The target is a cyclic nucleotide-binding protein from Bacteroidota, or possibly one domain of it: MKQLHECISENIQIIKDDLSEIISKFQFRDLKKGEYLLMSGNKCREMAFIESGYLRMFDLADGKEITLWIGSNSSFITSLSSFVFETPNYWNIQAVTDCKLLVISRQAHFELLKRFPKWMEFDNLLLARSFALLEQSMFSQLHTTAQQRYQVLFEENPAIFNHVPLQHIASMLGIMPETLSRLRKNLSRPIS

The starting design is a minibinder of 64 residues: MTYKEKFGKEFVEQVKRFIERFRKAGMKNEAIREFLEMLELYAKRYYGEKFAEEIKKEIEDFFS

Modelled complex:
């Protein structure tokens, strides 16, 4: 639980005893590559912190996989609207590699929000970040090129290209795998 | 209490900043309305009715 402890304590000022109690509500969970944390149609009853590995969040539209996001170490992942409102979920969350997760139930999470103002502060940072990313995604449909989206991803998480199949990365960027392959070749360093 | 009111106010200000960016970009469509209405529901769940109503007014004004 060292990574979870670091993730929380780096973003908020919280006393040791409160942090220990918050962390105690998380349980270890292992997923093998290809296993699902959440399947479409089920209500999402938990939120996961990724200790190691990669999870993809995707939906099927007309038989085509649409990847919303690929989560990596030190990130939280859940189907947020289903988790918060207890509605049926449209997303699949699947392990792309073997994963070690720390999971908290919806009930425990909302109990912590009532008891610990610092946990509420941390959750608000996660929400604000999530909504800012969604808002930026709406603008990206109009204002960014595939090359720009690739470059941002490479700068922010270069290890993804070593651990996640290219087709899933391309799906997340909204381009064909062949386009992503060409972008990587053209942006490798033959000239300077 | 104090945290809930502080974060509710901060959340409303974030929604106002989103609306202003959409306005400046000339972006008004159903997807944006749905996104903003989702934020209204989150405000109600986390911070209370007062902040949700404030967001509702901002949405109505934006789409009027």
């Amino acid at each position: 639980m060292k990574q979870l402890h670091e993730c929380i304590s780096e973003n908020i000022q919280i006393i040791k005893d409160d942090l220990s109690e918050i962390i105690s509500k998380f349980q270890f969970r292992d997923l093998k590559k290809g296993e699902y944390l959440l399947m479409s149609g089920n209500k999402c009853r938990e939120m996961a912190f990724i200790e190691s590995g990669y999870l993809r969040m995707f939906d099927l539209a007309d038989g085509k996989e649409i990847t919303l996001w690929i989560g990596s170490n030190s990130s939280f992942i859940t189907s947020l609207s289903s988790f918060v409102f207890e509605t049926p979920n449209y997303w699949n969350i699947q392990a792309v590699t073997d994963c070690k997760l720390l999971v908290i139930s919806r009930q425990a999470h909302f109990e912590l929000l009532k008891r610990f103002p610092k946990w509420m502060e941390f959750d608000n940072l996660l929400l604000a970040r999530s909504f800012a990313l969604l808002e930026q995604s709406m603008f990206s449909q109009l204002h960014t090129t595939a090359q720009q989206r690739y470059q941002v991803l490479f700068e922010e998480n270069p290890a993804i290209f070593n651990h996640v199949p290219l087709q899933h990365i391309a799906s997340m960027l909204g381009i064909m795998p062949e386009t992503l392959s060409r972008l990587r070749k053209n942006l490798s360093r033959p000239i300077s | 209490m104090t945290y809930k009111e502080k974060f509710g106010k901060e959340f409303v200000e974030q929604v106002k900043r989103f609306i202003e960016r959409f306005r400046k970009a000339g972006m008004k469509n159903e997807a944006i309305r749905e996104f903003l209405e989702m934020l209204e529901l989150y405000a109600k769940r986390y911070y209370g009715e007062k902040f949700a109503e404030e967001i509702k007014k901002e949405i109505e004004d934006f789409f009027s």

The site is helical and largely hydrophobic. The binder's first helix runs along target residues from P117 to F139, while its second lies against target V84, F85, L127, F131 and M138. All structures and binding effects described here are model predictions, and experiments might show otherwise.

Each candidate is made from the best design so far, called the template, and compared with it. Mutations are always in the binder.

## Candidate 1: R21F/I32F

In the first helix, R21 forms a salt bridge with target E135, hydrogen-bonds to Q136 and rests against F139. In the second, I32 touches target M138. The pair comes out far behind in the prediction, with no reliable bound structure. Losing the arginine's polar contacts is a plausible cause, but the mutations cannot be judged separately.

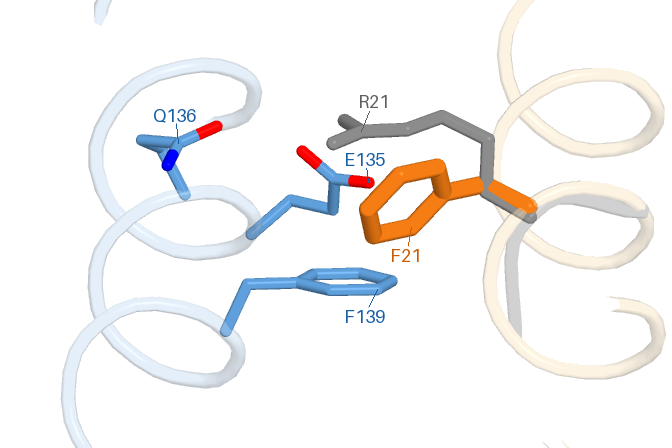
R21F is laid onto the template's pose near target E135, Q136 and F139, with the old side chain gray, the new one orange and target residues blue. Dashes in these pictures mark polar contacts in a single prediction; some don't hold up in repeat predictions, and the text doesn't count them.

## Candidate 2: L41K

L41, in the second helix, leans on target F85. The mutation is predicted to be beneficial, and this candidate becomes the template. Lysine keeps the contact, though binder K4 loses its own with target M120. The lysine's carbon chain may cover the ring while its charged tip suits the surrounding water.

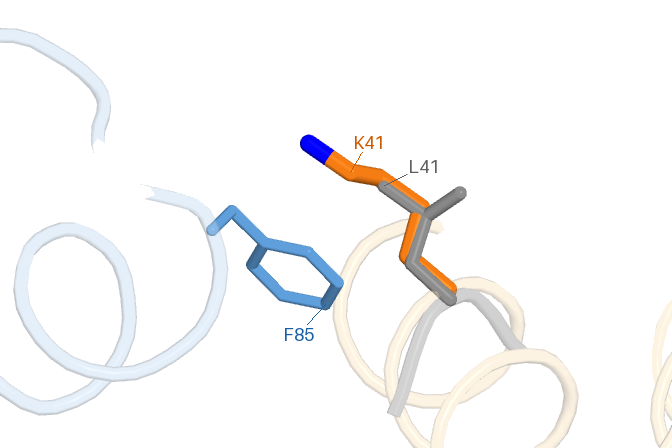
L41K is shown beside target F85.

## Candidate 3: F18Y/Y46W

F18, in the first helix, touches target F131, A132 and E135, while Y46, in the second, meets target V84 and L127. The prediction puts this candidate far behind. No convincing pose emerges. Both side chains grow, so crowding is possible at either position.

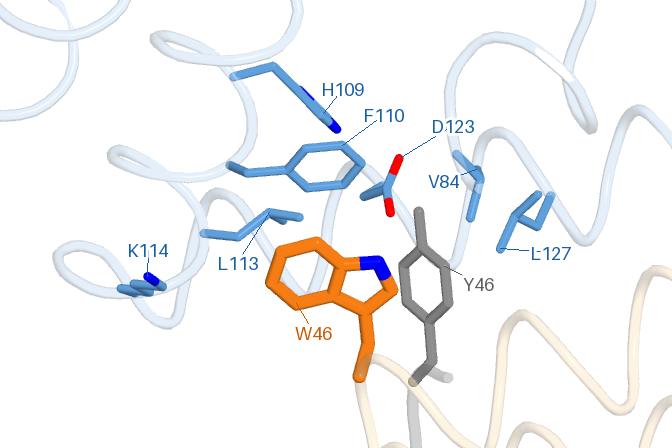
Y46W is shown among target V84, F110, L113, D123 and L127.

## Candidate 4: R45E

R45, in the second helix, lies against target F85 and F110, near the like charge of target R106. Reversing its charge is predicted to be neutral, so the template stays. Glutamate retains F85 but loses F110, and binder K4 regains target M120. Relief from repulsion may be offset by poorer packing.

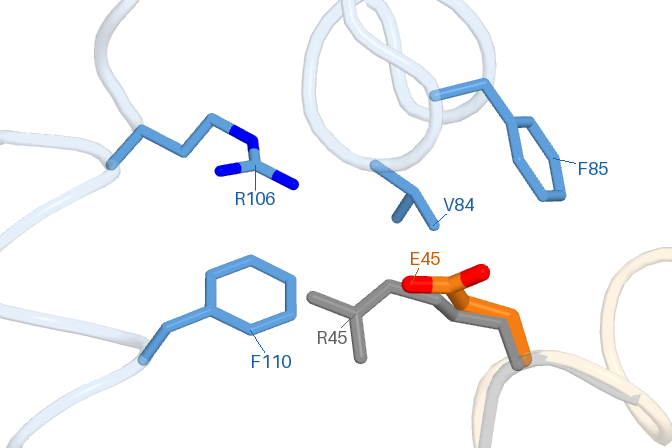
R45E is shown with target V84, F85, R106 and F110.

## Candidate 5: F35Y

F35 sits in the second helix against target L134, E135 and M138. Tyrosine comes out behind in the prediction. It keeps those neighbors and adds a hydrogen bond to the backbone of target F131, while binder Y42 loses one to the backbone of target L80. The new bond may not repay the cost of taking a hydroxyl out of water.

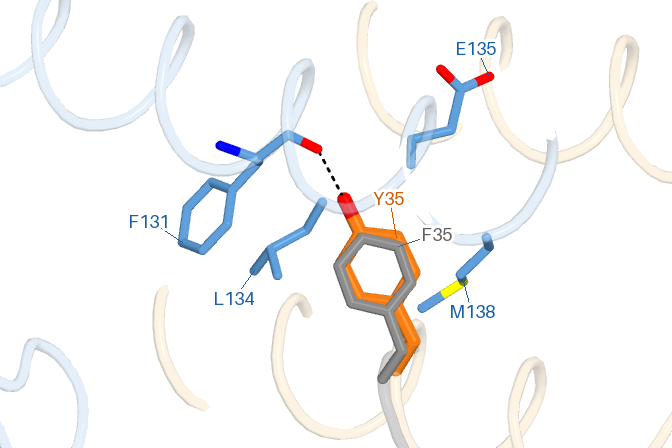
F35Y is shown with target F131, L134, E135 and M138.

## Candidate 6: Y47N

Y47, late in the second helix, hydrogen-bonds to target N124. This mutation is predicted to be strongly deleterious, and the binder can no longer be placed reliably. Asparagine can also form hydrogen bonds, but it probably lacks the reach and broad surface of tyrosine.

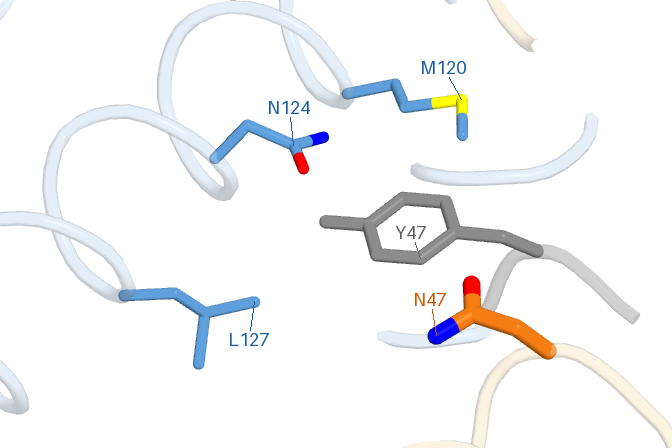
Y47N is laid onto the template's pose near target M120, N124 and L127.

## Candidate 7: Y42W

Y42, in the second helix, nestles among target L80, V84, F85, L127 and F131, and hydrogen-bonds to the backbone of L80 and S81. The candidate falls behind in the prediction. Tryptophan keeps the hydrophobic contacts but not the hydrogen bonds, and binder R45 loses target F110. The larger ring may fit awkwardly enough to disturb its neighbors.

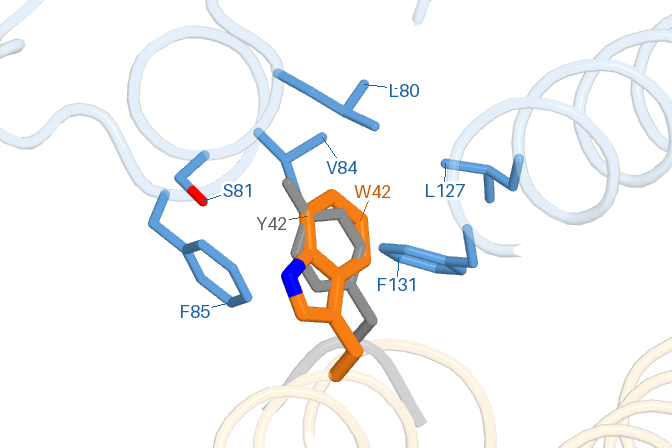
Y42W is shown among target L80, S81, V84, F85, L127 and F131.

## Candidate 8: R21N

R21 pairs with target E135 and also contacts Q136 and F139. Its replacement is predicted to be deleterious. Asparagine still touches F139 and hydrogen-bonds to E135, but the salt bridge and the bond to Q136 disappear. This suggests that length and positive charge are useful here.

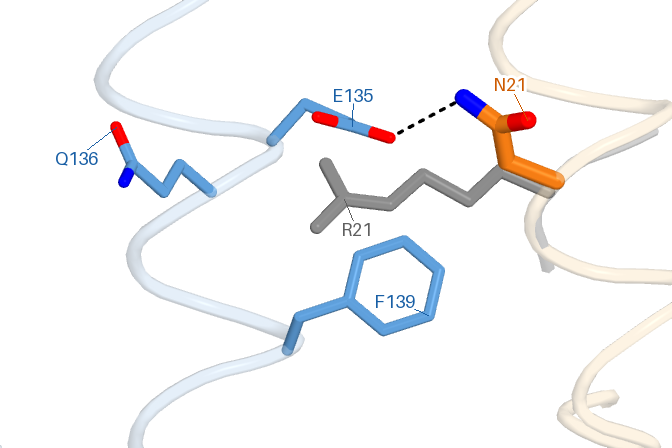
R21N is shown with target E135, Q136 and F139.

## Candidate 9: F22L/Y42F

F22, in the first helix, touches target E135 and F139. Y42 occupies the hydrophobic pocket, bonded to the backbone of target L80 and S81. Together, the mutations come out far behind in the prediction. L22 keeps only F139, while F42 loses the backbone bonds and its contacts with target L127 and F131. Contacts also shift along the first helix, suggesting that the binder settles differently.

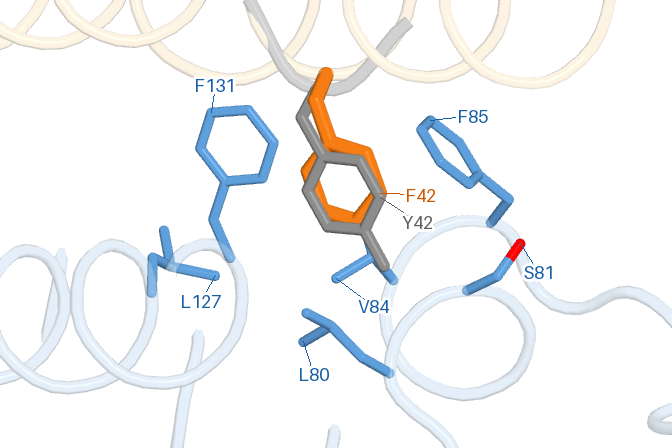
Y42F is shown among target L80, S81, V84, F85, L127 and F131.

## Candidate 10: M38I/Y42F

M38, in the second helix, rests on target F131, which also lines the pocket around Y42. This pair comes out ahead in the prediction, and both mutations enter the template. I38 only grazes target S81. F42 lacks the backbone bonds but keeps the hydrophobic contacts, including target L127 and F131, while binder F22 loses target F139.

These contacts do not readily explain the gain, and neither mutation can take sole credit. Still, Y42F is tolerated here, which points to F22L, alone or in combination, as the trouble in candidate 9.

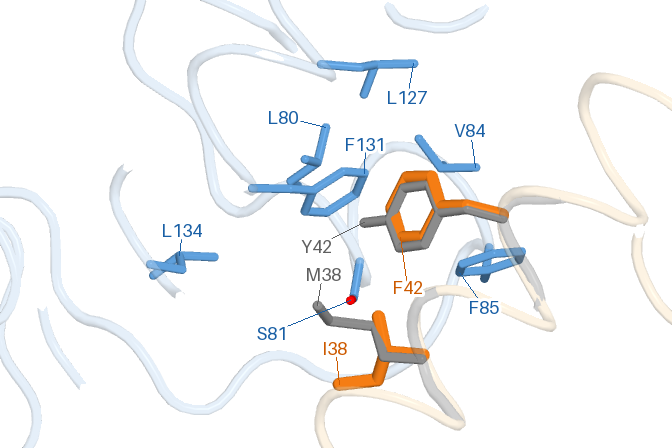
M38I/Y42F is shown with target L80, S81, V84, F85, L127, F131 and L134.

## Candidate 11: A25G

A25, near the end of the first helix, touches target F139. The prediction is about level, and the template keeps alanine. Glycine trades that contact for a backbone hydrogen bond to target H143, and binder M27 picks up target M138. These small changes may cancel.

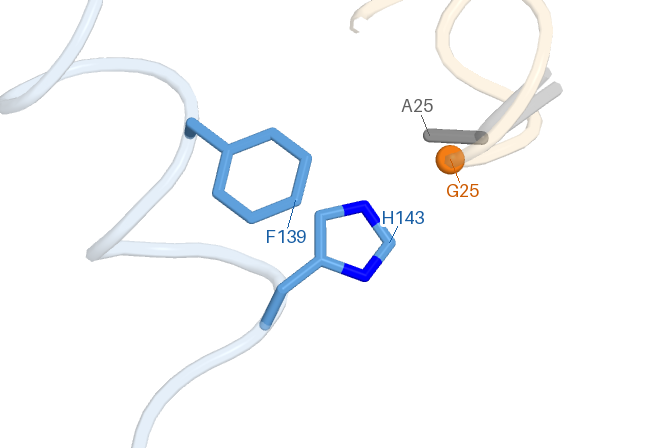
A25G is shown near target F139 and H143.

## Candidate 12: F42M

F42 contacts target L80, S81, V84, F85, L127 and F131. Methionine is predicted to be strongly deleterious. It loses S81 and L127, suggesting that a flexible hydrophobic chain fills this pocket less well than a flat ring.

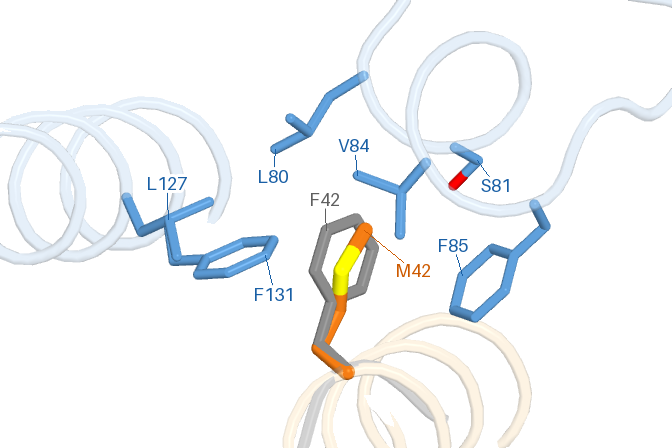
F42M is shown among target L80, S81, V84, F85, L127 and F131.

## Candidate 13: K41M/Y47S

K41 lies on target F85, and Y47 both touches and hydrogen-bonds to target N124. The candidate lands far behind in the prediction, without a trustworthy pose. Shortening Y47 is the likelier cause, given candidate 6, although K41M may contribute.

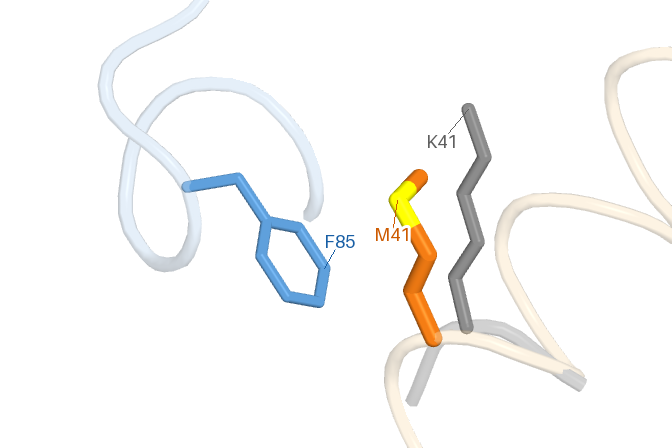
K41M is shown beside target F85.

## Candidate 14: I32L

I32 presses against target M138. Its isomer leucine is predicted to be deleterious. Leucine touches the same residue, so the contacts leave the result unexplained.

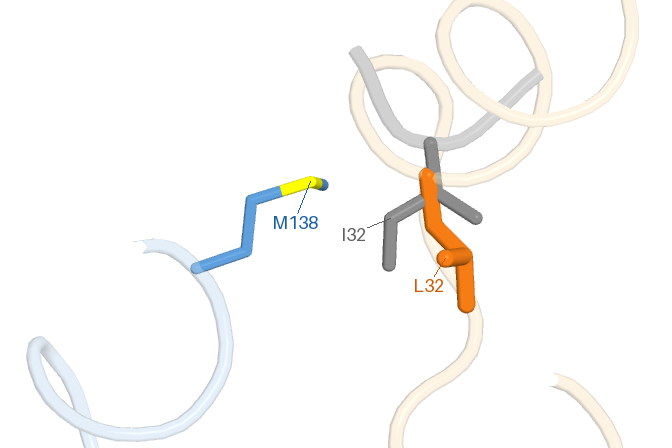
I32L is shown beside target M138.

## Candidate 15: R45F

R45 spans target F85 and F110, close to the positive charge of target R106. Phenylalanine is predicted to be beneficial and is carried into the template. It keeps both aromatic neighbors and adds target V84. Unlike glutamate, it appears to remove the repulsion while extending the packing.

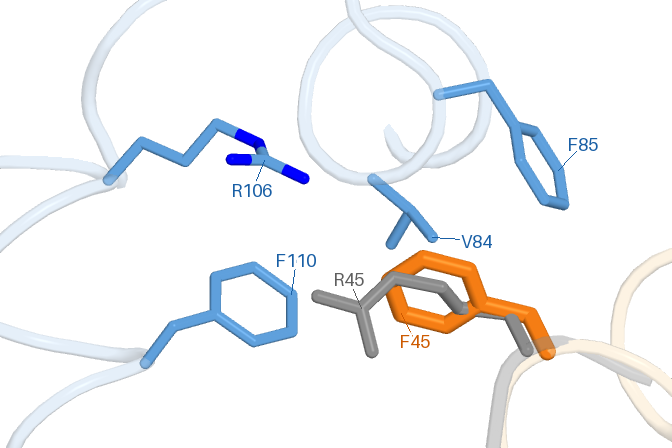
R45F is shown with target V84, F85, R106 and F110.

## Candidate 16: F45I

F45 covers target V84, F85 and F110. Isoleucine comes out far behind in the prediction. It holds V84 and F85 but misses F110, probably because it is too short. Glutamate also missed F110, but its charge, opposite to that of target R106, may have compensated.

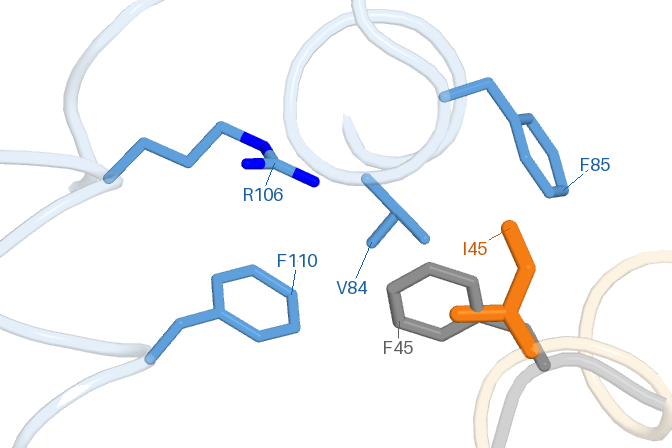
F45I is shown with target V84, F85, R106 and F110.

## Candidate 17: Q14M

Q14, in the first helix, touches target A128 and hydrogen-bonds to its backbone. The mutation is predicted to be neutral and is not kept. Methionine retains A128 and reaches target F131, so added packing may balance the lost hydrogen bond.

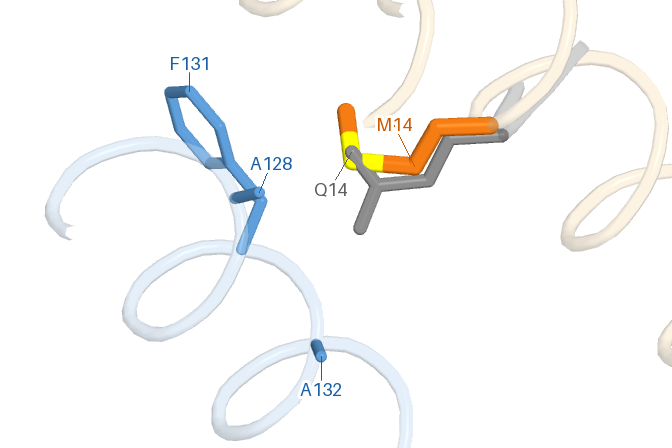
Q14M is shown near target A128, F131 and A132.

## The final design and its interface

The best design is candidate 15, which carries M38I/L41K/Y42F/R45F and comes out far ahead of the start in the prediction, with a confidently modelled interface.

Its sequence is: MTYKEKFGKEFVEQVKRFIERFRKAGMKNEAIREFLEILEKFAKFYYGEKFAEEIKKEIEDFFS

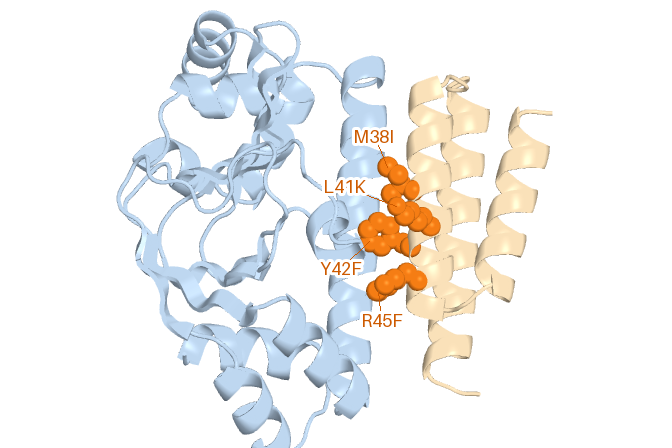
The final complex is shown with the target pale blue, the binder pale orange and the side chains that differ from the start as orange spheres.

The predictions favor aromatic rings of the right size on the binder's second helix. Phenylalanine at 42, introduced together with I38, fills the pocket formed by target L80, V84, F85, L127 and F131. Phenylalanine at 45 extends the packing to target F110. Nearby, lysine is preferred to leucine at 41, and Y47 supplies the reach to target N124.

At the other end of the site, the predictions favor R21 for its salt bridge with target E135, along with I32 and F35 against target M138. Binder F18, F22 and Y46 also line the interface and seem worth keeping, although each changes only alongside another mutation. Positions 14 and 25 tolerate the substitutions tried.

The changes to avoid, as modelled, are short side chains at 21 and 47, isoleucine at 45, tryptophan or methionine at 42, leucine at 32 and an added hydroxyl at 35. Against this target, shape and reach appear to matter as much as hydrophobic character.